The target is the bacterial Small redox-active disulfide protein 2.

Target sequence: MQIKILGSGCKKCVTLGENTQAALASLGLEADVLKVTDFAEIAAHGVMSTPALAIDDKVVSVGKVLSADEVAALLKAR

Starting minibinder sequence: PSFRSKSMRLFGMVEHLIRQMKAGRSAATLFRLRDEIVDYVKRAGLPENEVFLLLVMIQGFIDDPSPDLFRAIEDEYRRWHARMMASL

This is the structural model for those sequences.
Amino acid sequence: MQIKILGSGCKKCVTLGENTQAALASLGLEADVLKVTDFAEIAAHGVMSTPALAIDDKVVSVGKVLSADEVAALLKAR
Amino acid sequence: PSFRSKSMRLFGMVEHLIRQMKAGRSAATLFRLRDEIVDYVKRAGLPENEVFLLLVMIQGFIDDPSPDLFRAIEDEYRRWHARMMASL
């Protein structure tokens, strides 16, 4: 399973990454968590706002910093 | 309103935002202007995919301003403007 954090590396992006790691730990899941900071690559995912979260190349959130519980819910629903 | 007139209004909105970024306006003001542009693109039925890069770069500037990113945004604006004009 591959998770992408789409964003320029701002504080919001860092927080989303931390919450994603916490969600994985709470579920006992392992994933490759990638930070995508290149603007052209971010835009190629079809998003207009950051941070965004993609799970196995499916964008599941844009423009908000999900809590660990919210990320865990998205991971369970996949 | 024609596709051309909608496009000209969008250019004006983006140019205004870039001007406010150069002037050092607050993040709240810049985000509000950016959101107005996003809403307009959706309502006007203009090609959204053509503006994704520009809008993501602008959000990056608002989050973490830099002169290099500002110049890159100006360069992408010129490229985007040319692409939009070619589609008219």

None of these binders has been made or assayed; all structures and binding effects are computed predictions.

## Step 1: Gln59Lys

Gln59Lys, in binder helix 3, is predicted to impair binding severely. The glutamine lies against target Ser49 and Thr50 and hydrogen-bonds to the Thr50 backbone, whereas the lysine variant cannot be placed reliably. A positive charge may be poorly accommodated against this uncharged loop. The starting sequence remains the working design.

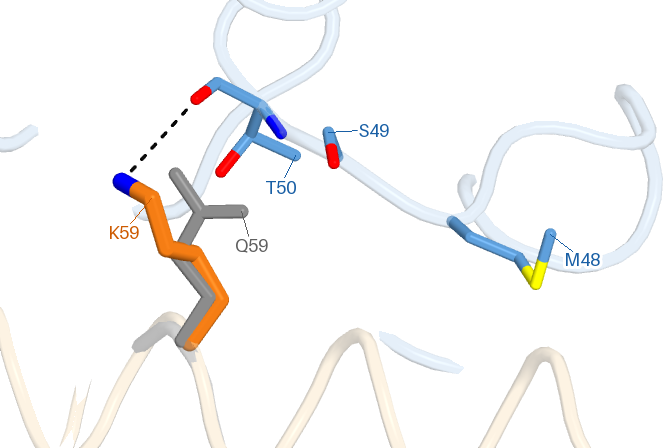
Gln59Lys beside target Met48, Ser49 and Thr50, with the old side chain in gray, the new one in orange and target residues in blue. In every panel, a dashed line is a polar contact in that particular model; a bond that most other predictions lack is treated as absent in the text.

## Step 2: Gln59Leu

At the same position, Gln59Leu is predicted to destabilize the complex and is set aside. Leucine still touches target Ser49 and Thr50 but cannot hydrogen-bond through its side chain, and the bond from binder Arg34 to Ser49 also disappears. A neutral polar residue seems to suit this spot best.

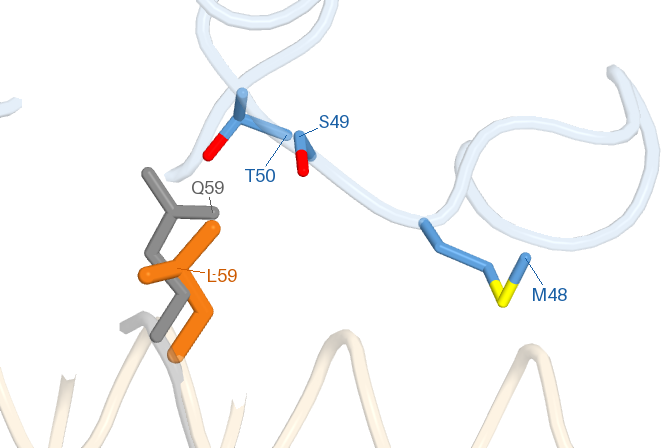
Gln59Leu with target Met48, Ser49 and Thr50.

## Step 3: Val56Lys

The helix 3 replacement Val56Lys is predicted to destabilize the complex greatly. Valine nestles among target Phe39, Ile42 and Met48; with lysine, no dependable bound arrangement emerges. Burying a long, charged side chain in this hydrophobic patch is probably costly, and valine stays.

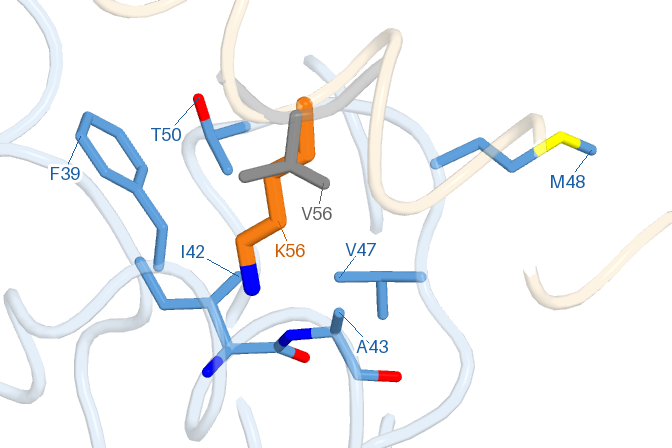
Val56Lys, overlaid on the earlier design's pose, among target Phe39, Ile42, Val47 and Met48.

## Step 4: Arg34Tyr

In binder helix 2, Arg34Tyr is predicted to impair binding and is not kept. Arginine hydrogen-bonds to target Ser49 and the backbone of target Met48. The variant's placement is uncertain, but tyrosine's long, rigid ring may be unable to present a donor where this loop can accept it.

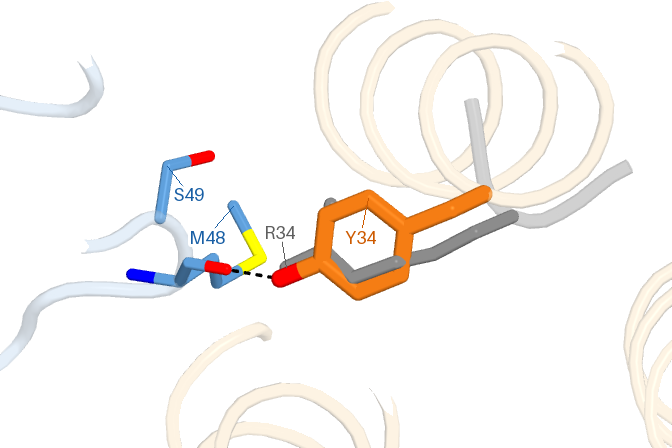
Arg34Tyr next to target Met48 and Ser49.

## Step 5: Gly60Trp

Gly60Trp is predicted to impair binding sharply, so the working design keeps its glycine. This helix 3 residue only grazes target Ser8 and Phe39, and the tryptophan variant has no well-defined binding mode. The gap is probably too small for an indole ring.

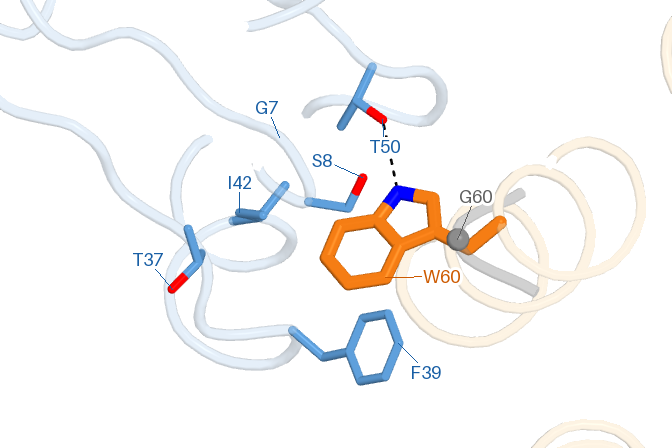
Gly60Trp facing target Gly7, Ser8, Thr37 and Phe39.

## Step 6: Asp63Asn

Asp63Asn, at the end of binder helix 3, is predicted to destabilize the complex markedly and is dropped. Aspartate rests against target Cys10, while asparagine's contacts cannot be assigned with confidence. The two are nearly the same size, which suggests that the carboxylate's charge or hydrogen-bonding pattern matters.

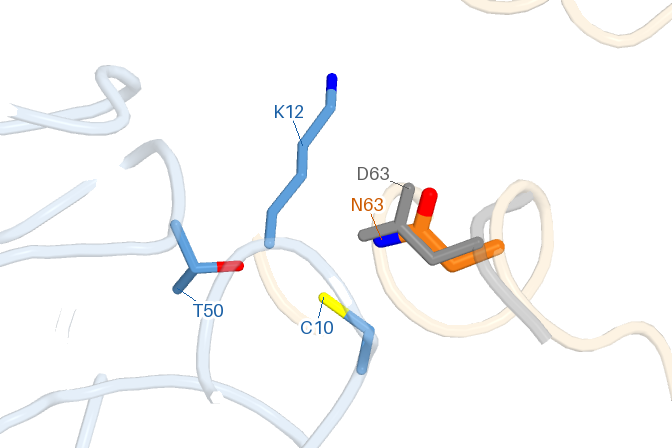
Asp63Asn near target Cys10, Lys12 and Thr50.

## Step 7: Leu55Ala

Leu55Ala in helix 3 leaves predicted binding essentially unchanged. Both residues touch target Met48. Elsewhere, binder Val56 gains contact with target Val47, and binder Arg34 loses its hydrogen bond to target Ser49. Leucine's full bulk appears dispensable, but the replacement offers no advantage and is not carried forward.

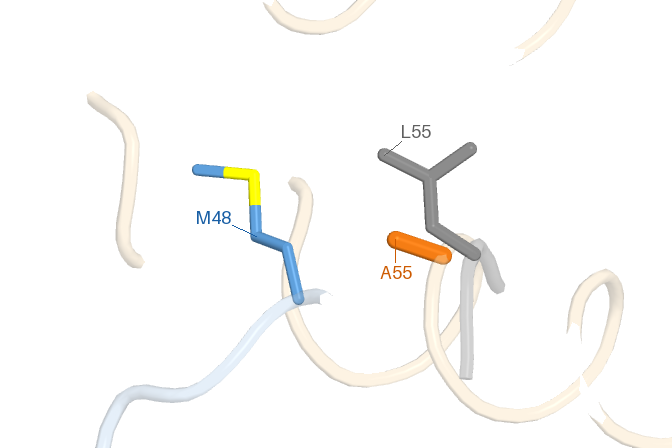
Leu55Ala beside target Met48.

## Step 8: Leu69Tyr

In binder helix 4, Leu69Tyr is predicted to impair binding substantially. Leucine makes a nonpolar contact with target Phe39, and the tyrosine variant yields no trustworthy complex. A larger, stiffer side chain bearing a hydroxyl may disrupt the fit around that ring. Leucine is retained.

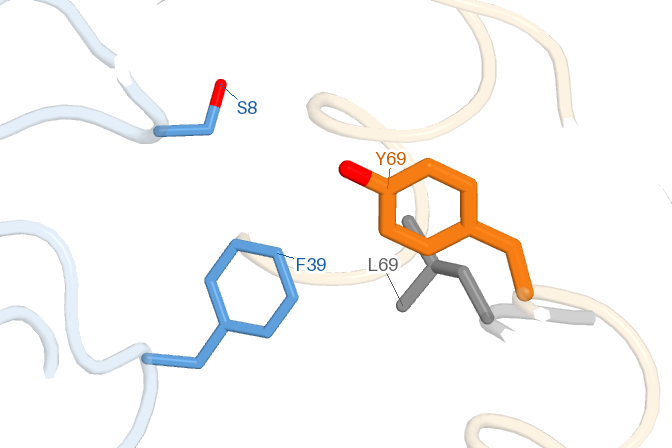
Leu69Tyr with target Ser8 and Phe39.

## Step 9: Met57Trp

Met57Trp in helix 3 is predicted to destabilize the complex severely and is discarded. Methionine also leans on target Phe39, and its flexible chain can adapt to an aromatic surface. The variant cannot be positioned with any certainty, plausibly because tryptophan crowds this site.

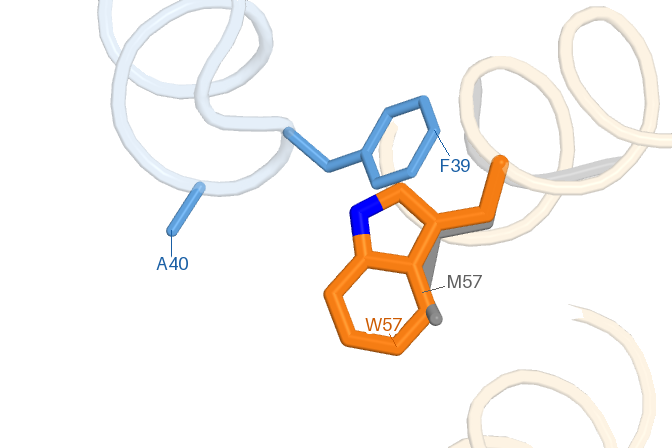
Met57Trp, superimposed on the earlier design's pose, near target Phe39 and Ala40.

## Step 10: Phe31Gln

The helix 2 replacement Phe31Gln is predicted to improve binding and enters the working design. Old and new side chains alike only brush target Lys12. Target Thr50 gains contact with binder Val56 while losing both its contact and its backbone hydrogen bond with binder Gln59, so that bond is apparently not essential. Glutamine may suit a polar edge near lysine better than phenylalanine does, but the contacts do not clearly explain the gain.

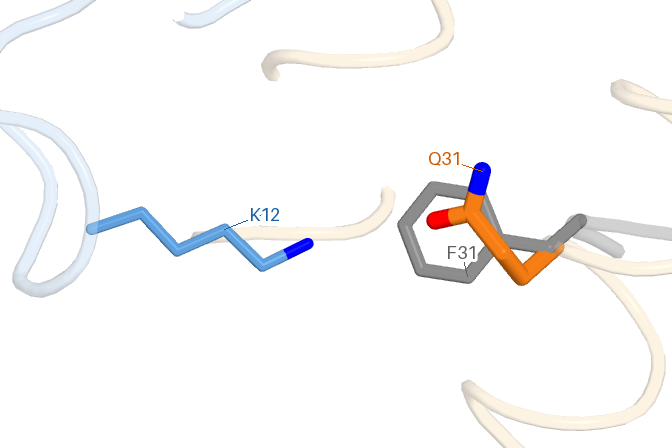
Phe31Gln beside target Lys12.

## Step 11: Val56Met

Made in the new working design, Val56Met is predicted to impair binding greatly. Valine now contacts target Phe39, Ile42, Met48 and Thr50, whereas the methionine variant finds no convincing seat. Because methionine is nonpolar, the result suggests that this site restricts length and shape even when no charge is involved. Valine is kept.

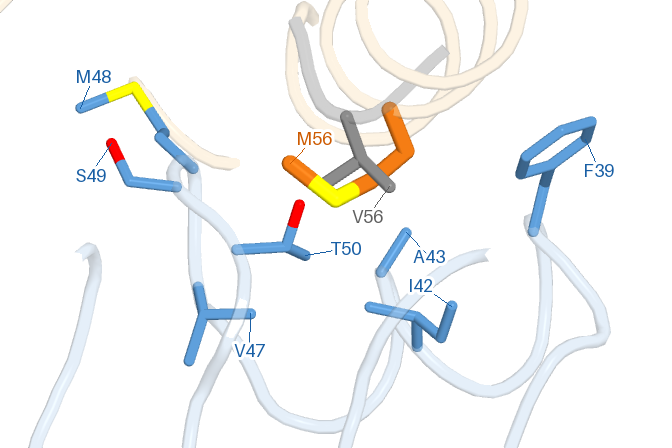
Val56Met among target Phe39, Ile42, Met48 and Thr50.

## Step 12: Asp63Trp

Asp63Trp is predicted to destabilize the complex strongly and is not adopted. In the working design, the aspartate touches target Cys10 and forms a salt bridge with target Lys12. The variant's bound geometry is unresolved. Neither tryptophan nor asparagine can supply a negative charge, a likely common cause of their results, and bulk may add to the cost here.

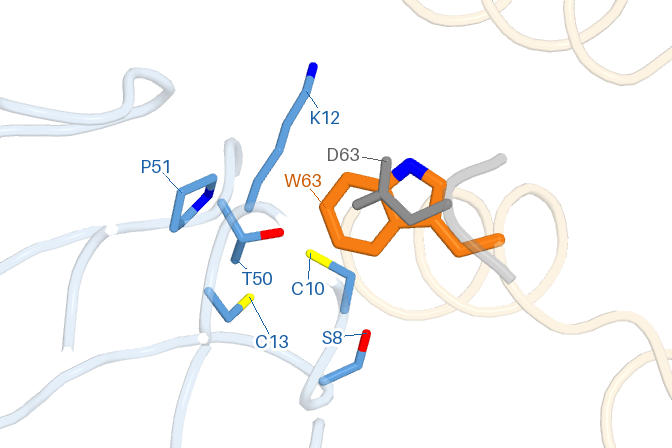
Asp63Trp near target Cys10, Lys12, Cys13 and Pro51.

## Step 13: Val56Glu

With Val56Glu, binding is predicted to be severely impaired, and the working design stands. Valine's close fit against target Phe39, Ile42, Met48 and Thr50 gives way to an ill-defined complex. Lysine, methionine and glutamate are all longer than valine, which points to limited room; burying a carboxylate probably adds a further penalty.

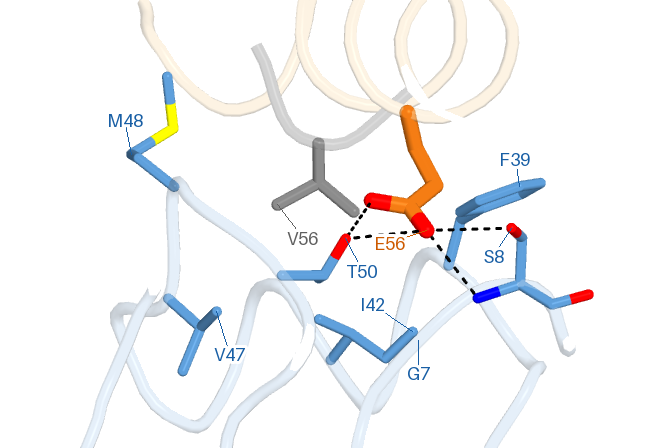
Val56Glu with target Phe39, Ile42, Val47, Met48 and Thr50.

## Step 14: Arg34His

Arg34His in helix 2 is predicted to stabilize the complex greatly and joins Phe31Gln in the working design. Histidine preserves the hydrogen bond to the backbone of target Met48 and rests against target Ser49 instead of hydrogen-bonding to it. Binder Val56 exchanges target Thr50 for Ala43 and Val47, binder Gln59 regains contact with Thr50, and binder Phe52 loses contact with Val47.

A compact donor may reach the backbone with less loss of flexibility than arginine and less crowding than tyrosine, letting helix 3 settle differently.

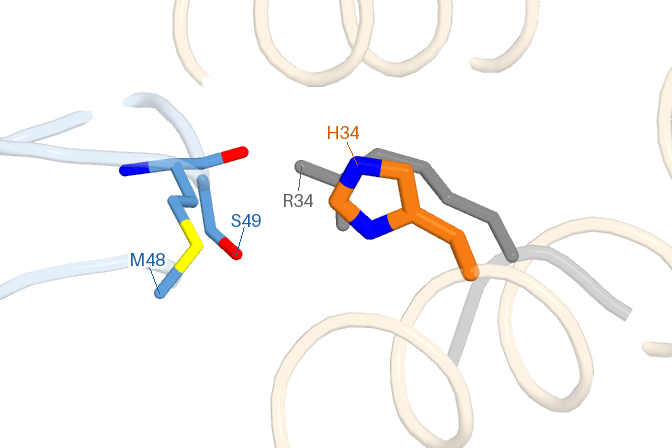
Arg34His next to target Met48 and Ser49.

## Step 15: Lys42Met

Lys42Met, also in binder helix 2, is predicted to have little effect on binding and is not retained. Either side chain lies against target Met48. The hydrocarbon portion of lysine probably already provides what methionine offers there.

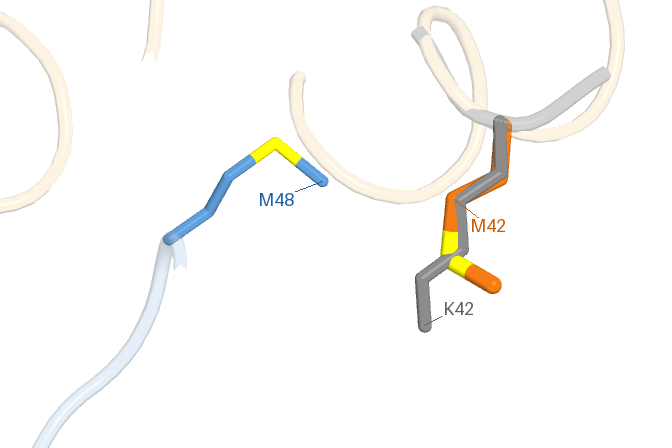
Lys42Met beside target Met48.

## Step 16: Phe52Ala

In helix 3, Phe52Ala is predicted to improve binding, and it is added to the working design. The phenyl ring lies over target Gly46 and Met48, while alanine touches target Ala43. Binder Glu48 comes into contact with target Met48, and binder Val56 loses its contact with Ala43. Removing the ring may let the helix sit more comfortably against the target, outweighing the nonpolar surface given up.

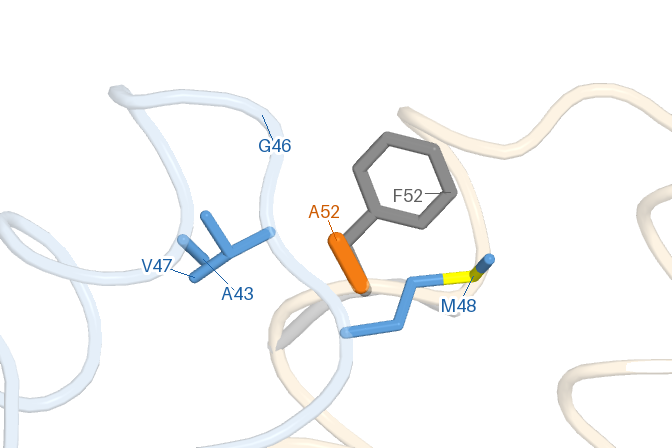
Phe52Ala with target Ala43, Gly46, Val47 and Met48.

## Step 17: Asp64Ala

Predicted binding is about the same with Asp64Ala, in the loop after binder helix 3. Neither residue makes a lasting contact with the target, so this negative charge seems to contribute little, unlike that of binder Asp63 next door. The working design is unchanged.

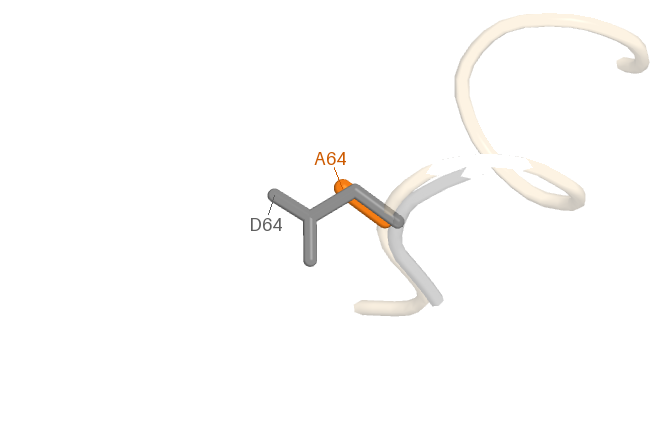
Asp64Ala, with no target residue near enough to be drawn.

## Step 18: Leu55Met

Leu55Met is predicted neither to stabilize nor to destabilize the complex appreciably, and leucine stays. Methionine maintains the contact with target Met48. Together with the earlier alanine variant, this suggests that the position accepts nonpolar side chains of quite different sizes.

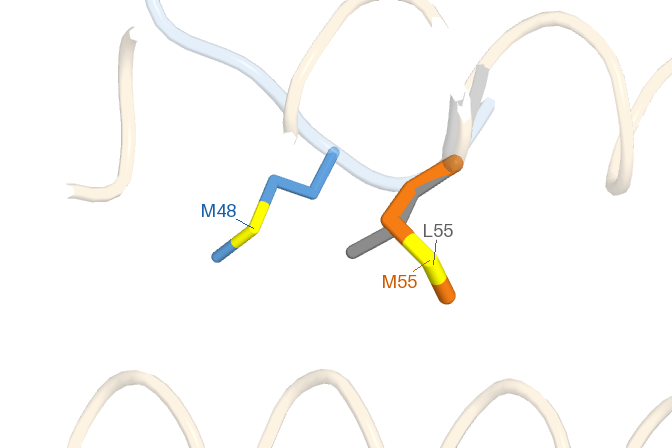
Leu55Met next to target Met48.

## Step 19: Gly60Phe

Gly60Phe in helix 3 is predicted to impair binding and is left out. Where glycine hardly reaches target Ser8 and Phe39, phenylalanine contacts both, along with target Gly7, Thr37 and Ile42, and binder Asp63 gains a hydrogen bond to Ser8. However, binder Leu53 loses target Ala40 and Ala43, and binder Val56 loses target Val47. The ring may act as a wedge that lifts part of the helix from its seat, consistent with the tryptophan result.

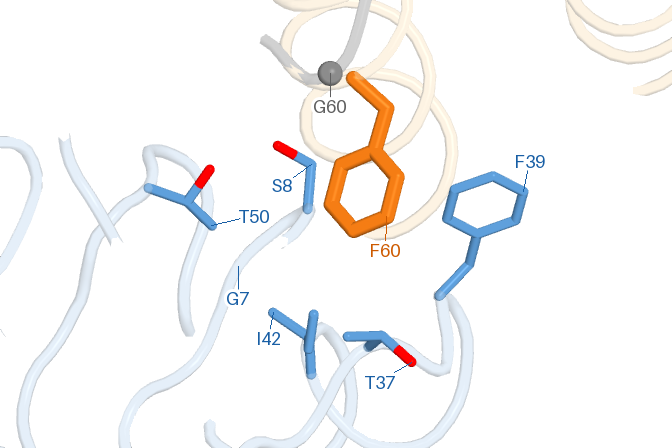
Gly60Phe facing target Gly7, Ser8, Thr37, Phe39 and Ile42.

## The resulting design

The best design in the series is Phe31Gln + Arg34His + Phe52Ala, a combination predicted to improve binding greatly over the starting sequence. Its modelled interface is well defined.

Final sequence: PSFRSKSMRLFGMVEHLIRQMKAGRSAATLQRLHDEIVDYVKRAGLPENEVALLLVMIQGFIDDPSPDLFRAIEDEYRRWHARMMASL

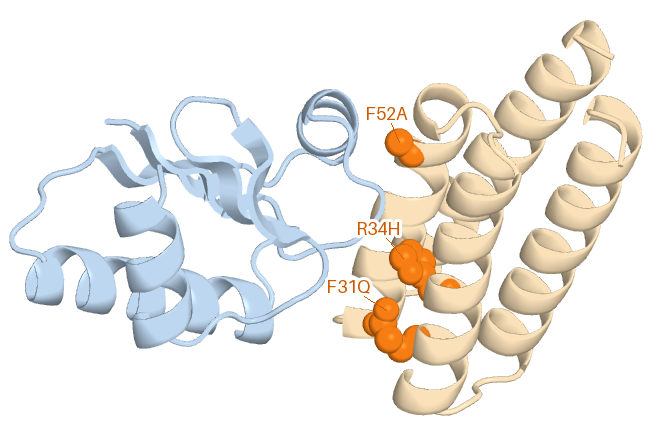
The whole final complex, with the target in pale blue, the binder in pale orange and the side chains from Phe31Gln + Arg34His + Phe52Ala as orange spheres.

## What the target wants from a binder

The predictions favor a closely fitted, largely nonpolar surface around target Phe39, in a helix, and target Met48, in a loop. Binder Leu53, Met57 and Leu69 gather around Phe39, while binder Val38, Val41, Lys42, Glu48 and Leu55 surround Met48. Binder Val56 bridges the two and also touches target Ile42 and Val47. Its short, branched side chain is preferred to every longer one tried, charged or not.

Around this core, the favored polar residues on the binder are a compact hydrogen-bond donor, His34, at the backbone of target Met48; a neutral amide, Gln59, against target Thr50; and a carboxylate, Asp63, beside target Cys10 and paired with target Lys12. Glutamine is preferred to phenylalanine at binder position 31, for reasons the contacts leave open. Binder positions 42, 55 and 64 tolerate the replacements tried.

The predictions also favor keeping binder positions 52 and 60 small, even though a ring can touch more of the target. They argue against large aromatics at binder positions 34, 57, 60, 63 and 69, lysine or leucine at 59, extra length at 56, and loss of the negative charge at 63.